# Reshaping a minibinder against ECF sigma-E

A tryptophan, the only one in its chain, sat among the hydrophobic and charged side chains of a mostly helical site on the target, an ECF RNA polymerase sigma-E factor from Bacteroidota.

Target sequence: MTAKEFCKQVLPLQDKIFRLAKKFFNSVDDADDAVQEVFHKLWTRKEDIDSFKSLEAFALIVTRNHCLDTIKAKKHHVTQLNLEHDIADSTSQQKNFENKDELVTVFKLLNELPELQRTIFHLRDVEGLEFDDIAEILSMNPVTVRVNLSRARKFIREKMIAIQNYEYKRD

Starting binder, 66 residues: MRELLREIYELAFRVFEKYKEIDPEEAEEVYYLIKFLKYVKKSADEEMLEEIREELEELLEEVEKQ

Predicted complex (target, then binder):
Amino acid sequence: MTAKEFCKQVLPLQDKIFRLAKKFFNSVDDADDAVQEVFHKLWTRKEDIDSFKSLEAFALIVTRNHCLDTIKAKKHHVTQLNLEHDIADSTSQQKNFENKDELVTVFKLLNELPELQRTIFHLRDVEGLEFDDIAEILSMNPVTVRVNLSRARKFIREKMIAIQNYEYKRD
Amino acid sequence: MRELLREIYELAFRVFEKYKEIDPEEAEEVYYLIKFLKYVKKSADEEMLEEIREELEELLEEVEKQ
């Protein structure tokens, strides 16, 4: 595969890679670094790309693995400070304080899901991948994917309803 | 490394411009390569850049045979 053919296949994946990386890193710079590292990793595999059933699925596996490795390497310094600082950078002053608390709660809820369920939720409900593709990516039975997604959706829905009821009382 | 990357950008734009009039599909693929170079500039190594340069030089030679 030529370099230009490779680039034509992988560049359309930029936004999907970035969006997944943003779920692990709230920083734009860290998500951009993830895109660069994923593109380079795909480059080292460019002779194998035509053999993949789904390049998109493979790219998102590589993205998830990169993000998890990066978080593991940074775990000692960043676990609590990054959550608070990244959320604060994204919002206005008074609504920011209230939205900051909601985003911290939602972020904690997402982190309370097993990583597998969080990944399934993102791949299906954010990226719109089909269940068979998700099952292939994760080496799982499609029925198991659907069950885990249902559990993730239920958890998120129930917690979001609780947050909304709290906001009603405060209004 | 900055000089090598700059030389490759200049080469890629030359190839793009030459193919744009002759083979727009080929030119589009070269355009994707130009955008890719932008995204990997921090992670690129010499082996990657030399491989890209060699491919671009071959494309330039091919179009100049016209």

All structures were modelled, and the effects on binding were computed from those models rather than measured. Every change was made to the binder, always starting from the best version so far, called the working design.

## 1. Glu55→Tyr and Leu59→Ser

Together, Glu55→Tyr and Leu59→Ser likely disfavored complex formation severely. In binder helix 3, Glu55 had hydrogen-bonded to the backbone of target Ala3 and Lys4, while Leu59 rested against that lysine. The altered binder could not be placed reliably, so neither change could be singled out, and both were dropped.

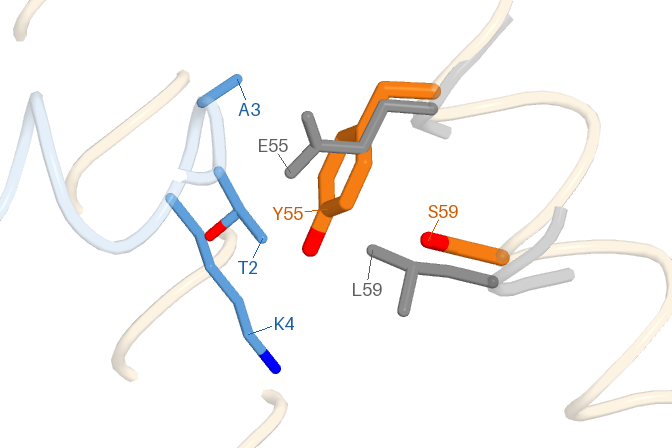
Glu55→Tyr and Leu59→Ser near target Thr2, Ala3 and Lys4, with old side chains gray, new ones orange and target residues blue. The close-ups each come from a single predicted structure, whose polar contacts are dashed; the text counts only contacts that most of the models share.

## 2. Asp45→Lys

Benchmarked against the working design, the Asp45→Lys variant ranked about equally for predicted binding. This loop residue had only grazed target His40, and lysine settled against it. Losses elsewhere, including binder Glu29's salt bridge to target Lys8, may have offset the added contact. Aspartate stayed.

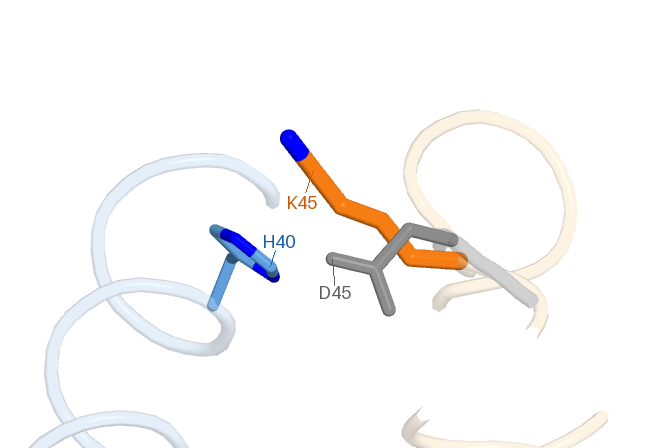
Asp45→Lys beside target His40.

## 3. Tyr32→Ser

With Tyr32→Ser, recognition of the target was expected to continue largely unaltered. The helix 2 tyrosine had covered target Cys7, Lys8 and Leu11, a patch serine hardly reached. Binder Lys35 moved against target Leu11, perhaps compensating. The change was not kept.

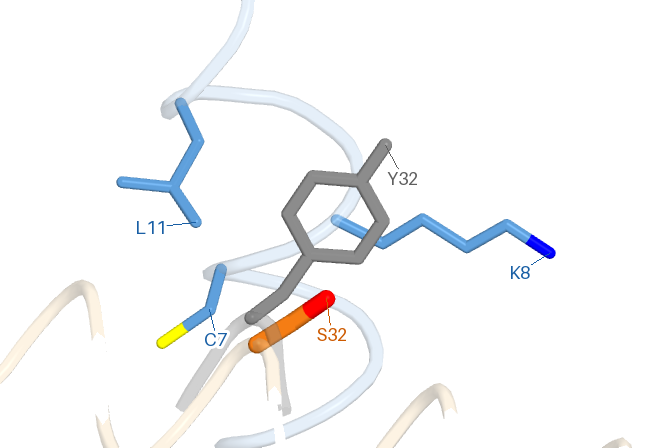
Tyr32→Ser with target Cys7, Lys8 and Leu11.

## 4. Glu55→Arg

Glu55→Arg likely disfavored complex formation and was discarded. Arginine found no stable partner, and the hydrogen bonds to the target backbone vanished, as did salt bridges from binder Glu26 and Glu29 to target Lys4. Exposed amides at the start of a helix suit a hydrogen-bond acceptor, which probably explained the preference for glutamate.

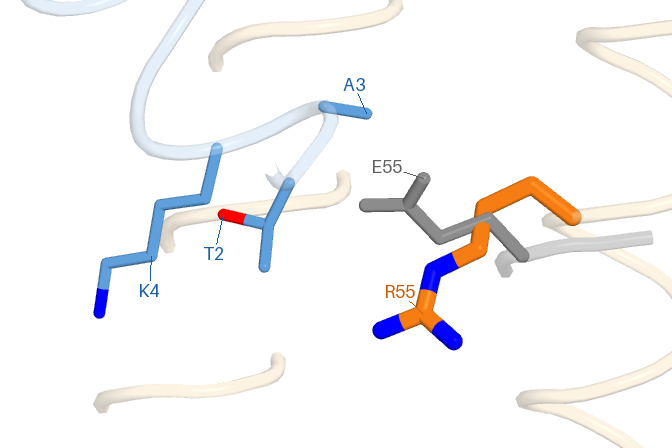
Glu55→Arg near target Thr2, Ala3 and Lys4.

## 5. Leu33→Ile and Ser43→Ala

The variant combining Leu33→Ile and Ser43→Ala ranked higher for predicted binding and became the working design. Isoleucine preserved helix 2's contact with target Ala3 and Lys4. In the loop, serine had touched target His40 and hydrogen-bonded to the backbone of target Gln36, whereas alanine nestled against target Gln36 and Glu37. Either change might have improved the fit.

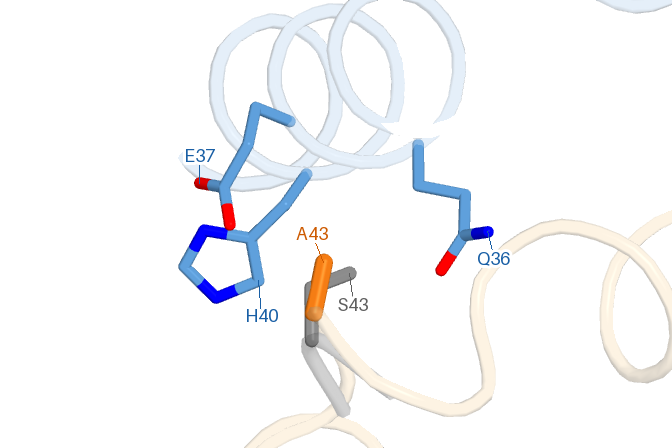
Ser43→Ala with target Gln36, Glu37 and His40.

## 6. Phe36→Ile and Lys41→Pro

With Phe36→Ile and Lys41→Pro, recognition was predicted to deteriorate, and the pair was rejected. The helix 2 phenylalanine had spanned target Phe6, Cys7, Leu11, Phe39 and Trp43; isoleucine fell short of target Phe6 and Trp43. Proline, like lysine, merely brushed target Gln36. Lost aromatic packing or a stiffened loop could have been responsible.

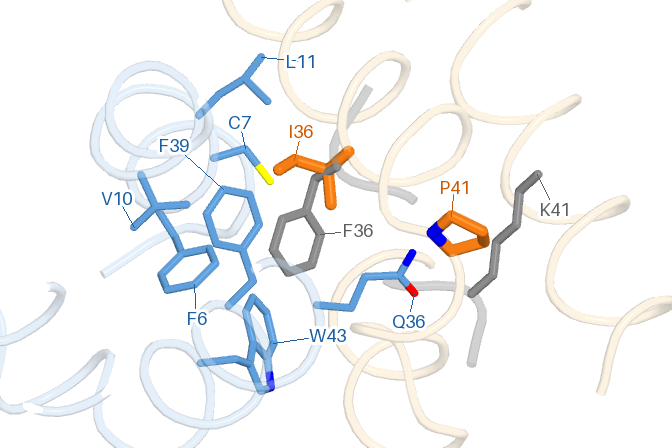
Phe36→Ile and Lys41→Pro amid target Phe6, Leu11, Gln36, Phe39 and Trp43.

## 7. Tyr39→Phe and Met48→Val

Pairing Tyr39→Phe with Met48→Val likely hindered complex formation, so neither was kept. In helix 2, phenylalanine reached target Leu11 but gave up tyrosine's hydrogen bond to target Gln14. In helix 3, methionine had touched target His40 and Trp43, while the shorter valine met only the tryptophan.

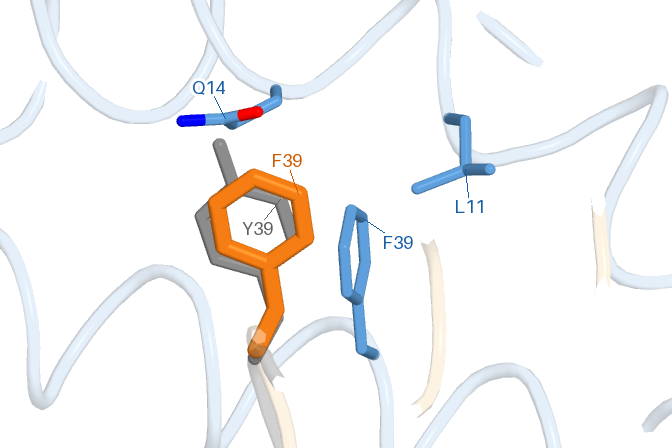
Tyr39→Phe facing target Leu11, Gln14 and Phe39.

## 8. Asp45→Glu

Against the working design, Asp45→Glu ranked lower for modelled binding and was set aside. Glutamate still touched target His40 but lacked aspartate's hydrogen bond to it, and binder Met48 lost hold of that histidine. Since lysine had been tolerated in the starting binder, disturbed local geometry seemed a likelier cause than length alone.

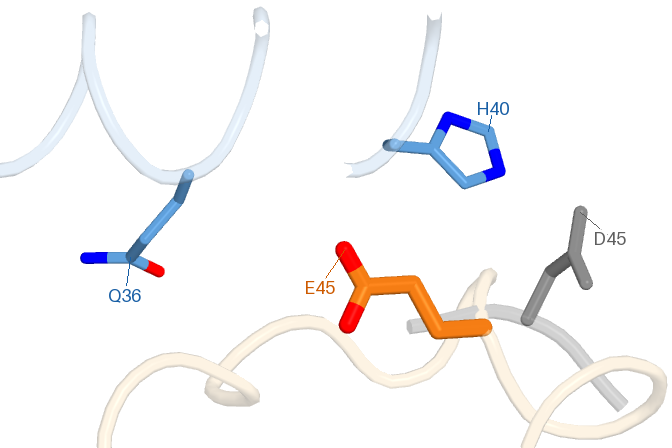
Asp45→Glu near target Gln36 and His40.

## 9. Tyr39→Asn

After Tyr39→Asn, recognition was expected to remain much the same. Asparagine retained the hydrogen bond to target Gln14 and contact with target Phe39, suggesting that a ring was dispensable here. The working design kept tyrosine.

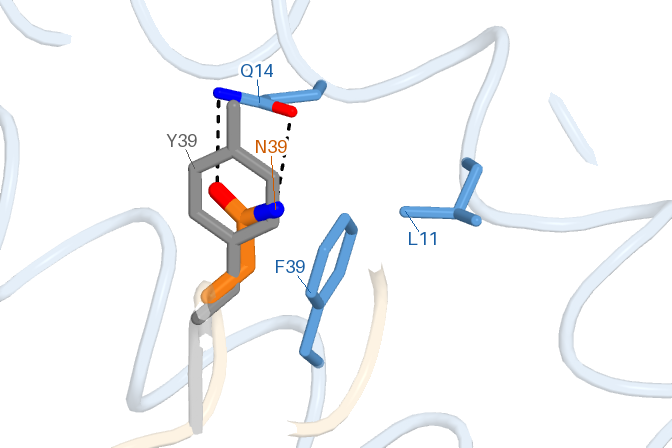
Tyr39→Asn with target Leu11, Gln14 and Phe39.

## 10. Tyr39→Phe

Alone, Tyr39→Phe likely left complex formation essentially unaffected and was not adopted. It again traded the hydrogen bond to target Gln14 for contact with target Leu11. This pointed to Met48→Val as the probable liability in design 7.

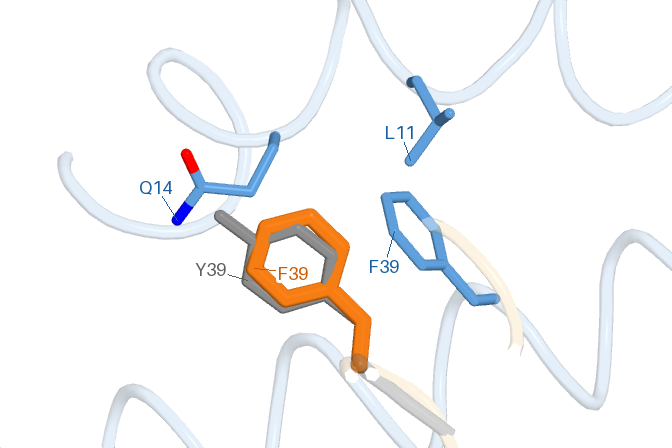
Tyr39→Phe beside target Leu11, Gln14 and Phe39.

## 11. Leu59→Asp

The Leu59→Asp variant ranked about level with the working design for computed binding. Leucine by now only skimmed target Lys4, and aspartate formed a salt bridge with it. Binder Glu29 lost its own bridge to that lysine, so one ion pair apparently just replaced another. Leucine remained.

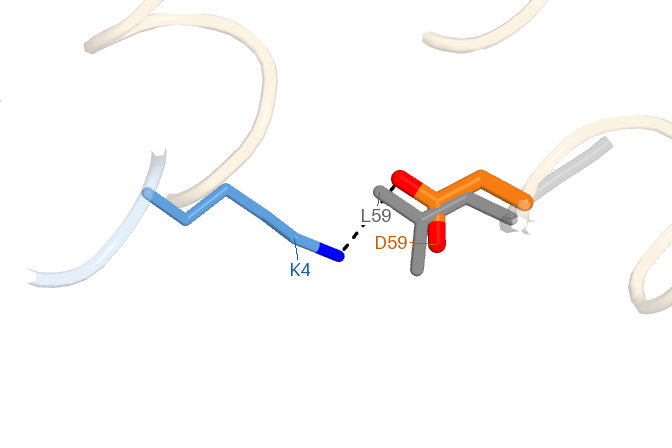
Leu59→Asp next to target Lys4.

## 12. Glu51→Pro and Glu55→Gln

With Glu51→Pro and Glu55→Gln, recognition was predicted to worsen, and both were dropped. Proline stayed against target Trp43 but forfeited the salt bridge to target Lys46, and may have strained helix 3. Glutamine kept the hydrogen bonds to the target backbone but lacked the charge and no longer touched target Thr2. Their effects could not be separated.

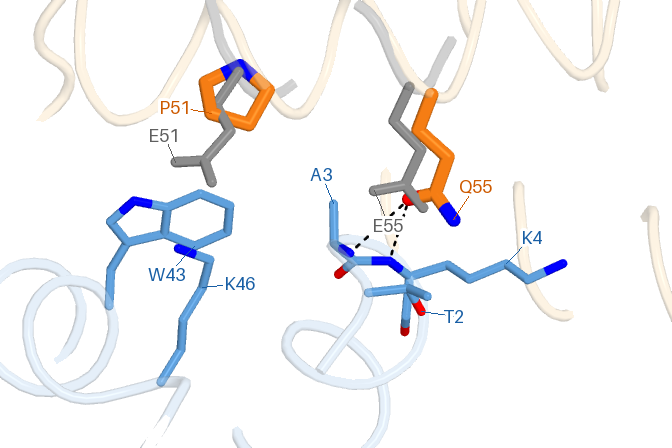
Glu51→Pro and Glu55→Gln with target Thr2, Ala3, Lys4, Trp43 and Lys46.

## 13. Phe36→Leu and Tyr39→Gln

Phe36→Leu with Tyr39→Gln likely disfavored complex formation and was not carried forward. Leucine missed target Leu11 and Phe39, while glutamine made no hydrogen bond to target Gln14. Because binder position 39 had tolerated other side chains, the missing ring at 36 was the stronger suspect, though never tested alone.

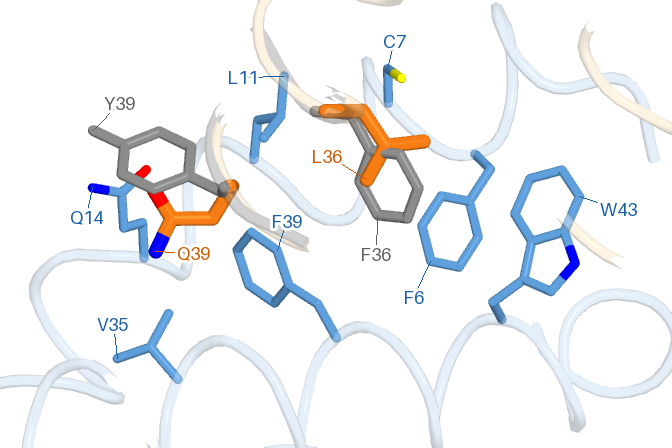
Phe36→Leu and Tyr39→Gln among target Phe6, Leu11, Gln14, Val35, Phe39 and Trp43.

## 14. Val40→Met

Benchmarked against the working design, Val40→Met ranked higher for predicted binding and was adopted. The loop valine had touched only target Phe39; methionine also reached target Gln36 and His40, and binder Ala43 gained a backbone hydrogen bond to that glutamine. The longer, flexible side chain probably filled space that valine had left open.

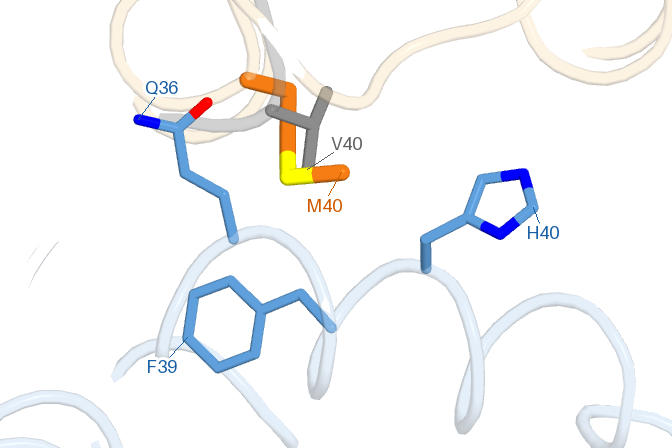
Val40→Met with target Gln36, Phe39 and His40.

## 15. Glu29→Asp

With Glu29→Asp, recognition was expected to hold roughly steady. The shorter acid in helix 2 lost its salt bridge to target Lys4 but still touched that residue and paired with target Lys8, which apparently sufficed. Glutamate was retained.

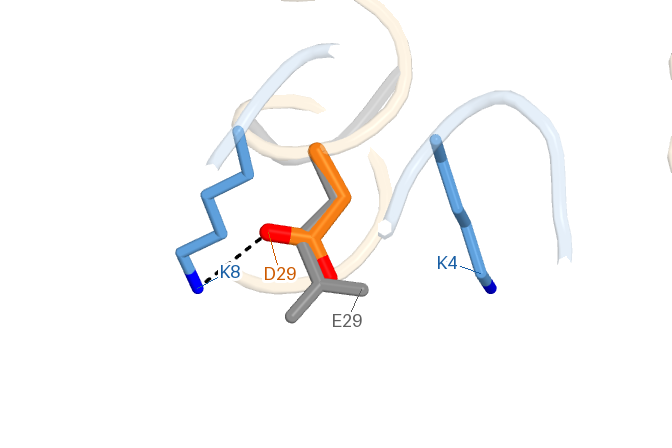
Glu29→Asp near target Lys4 and Lys8.

## 16. Lys35→Val

Lys35→Val likely made little difference to complex formation and was not kept. Valine leaned from helix 2 onto target Leu11, which lysine had scarcely reached. Binder Tyr32 and Phe36 already covered that leucine, perhaps leaving little to gain.

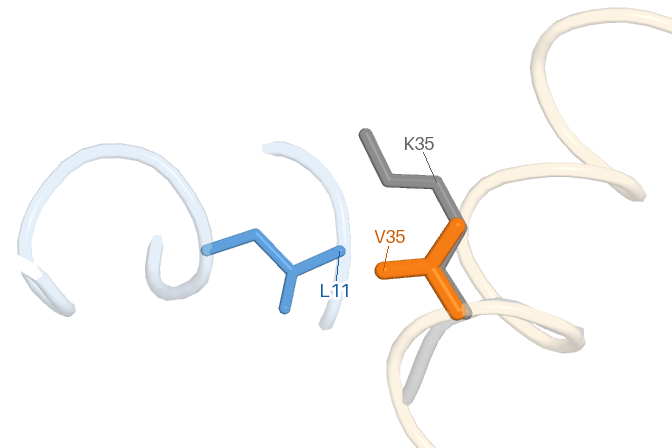
Lys35→Val beside target Leu11.

## 17. Lys35→Tyr

The Lys35→Tyr variant roughly matched the working design for predicted binding. Tyrosine lay against target Leu11 and Gln14, hydrogen-bonding to the latter. Meanwhile binder Lys42 lost its salt bridge to target Asp33 and its backbone hydrogen bond to target Gln36, possibly cancelling the benefit. Lysine stayed.

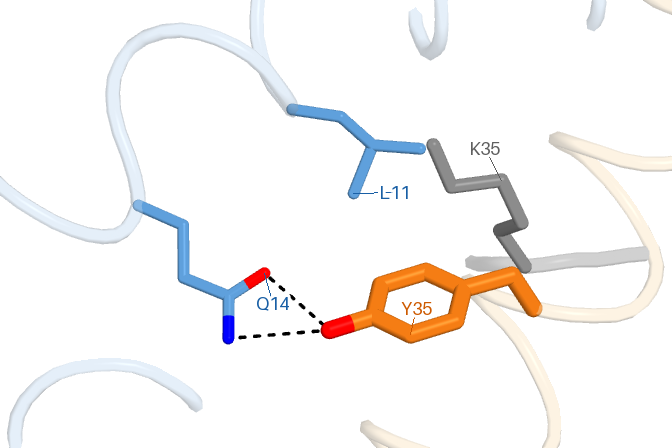
Lys35→Tyr with target Leu11 and Gln14.

## 18. Tyr32→Val and Met48→Gln

With Tyr32→Val and Met48→Gln, recognition was predicted to deteriorate sharply, and the pair was rejected. Valine lost contact with target Leu11, and glutamine kept target Trp43 but lost target His40. Given the earlier tolerance of serine at binder position 32, replacing methionine with a polar amide seemed the likelier cause, although both changes may have contributed.

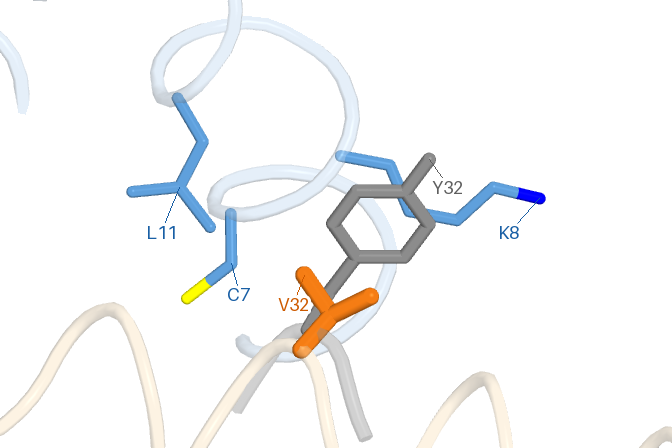
Tyr32→Val facing target Cys7, Lys8 and Leu11.

## What the target wanted from a binder

Design 14 was the best overall, carrying Leu33→Ile, Val40→Met and Ser43→Ala. It ranked above the start for predicted binding, with moderate confidence in its modelled interface.

Final sequence: MRELLREIYELAFRVFEKYKEIDPEEAEEVYYIIKFLKYMKKAADEEMLEEIREELEELLEEVEKQ

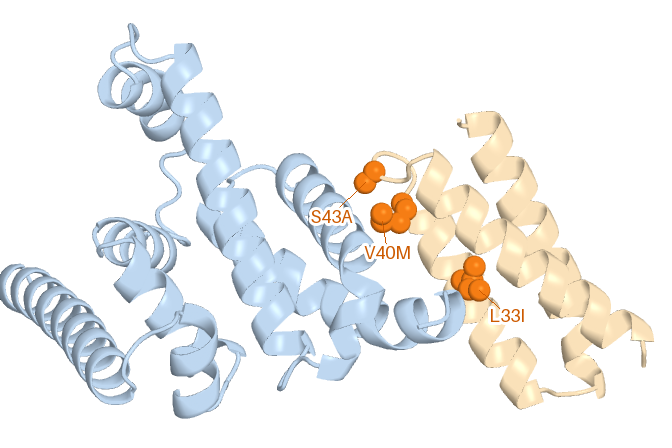
The final complex, with the target pale blue, the binder pale orange and the changed side chains as orange spheres.

The predictions favored a hydrophobic center: an aromatic ring at binder position 36 against target Phe6, Leu11 and Phe39, and long nonpolar side chains at binder positions 40 and 48 along the target helix from Gln36 to Trp43. Of these, only Met40 was tested in isolation, and binder Ile33 and Ala43 were favored only as a pair.

Around that center, the models preferred binder Glu55 accepting hydrogen bonds from the target backbone and binder Asp45 bonding to target His40. Binder positions 29, 32, 35, 39 and 59 tolerated the single changes tried, without predicted gain. The predictions argued against arginine at binder position 55 and glutamate at 45 and, less directly, against tyrosine at 55, prolines at 41 or 51, smaller side chains at 36, and short or polar ones at 48.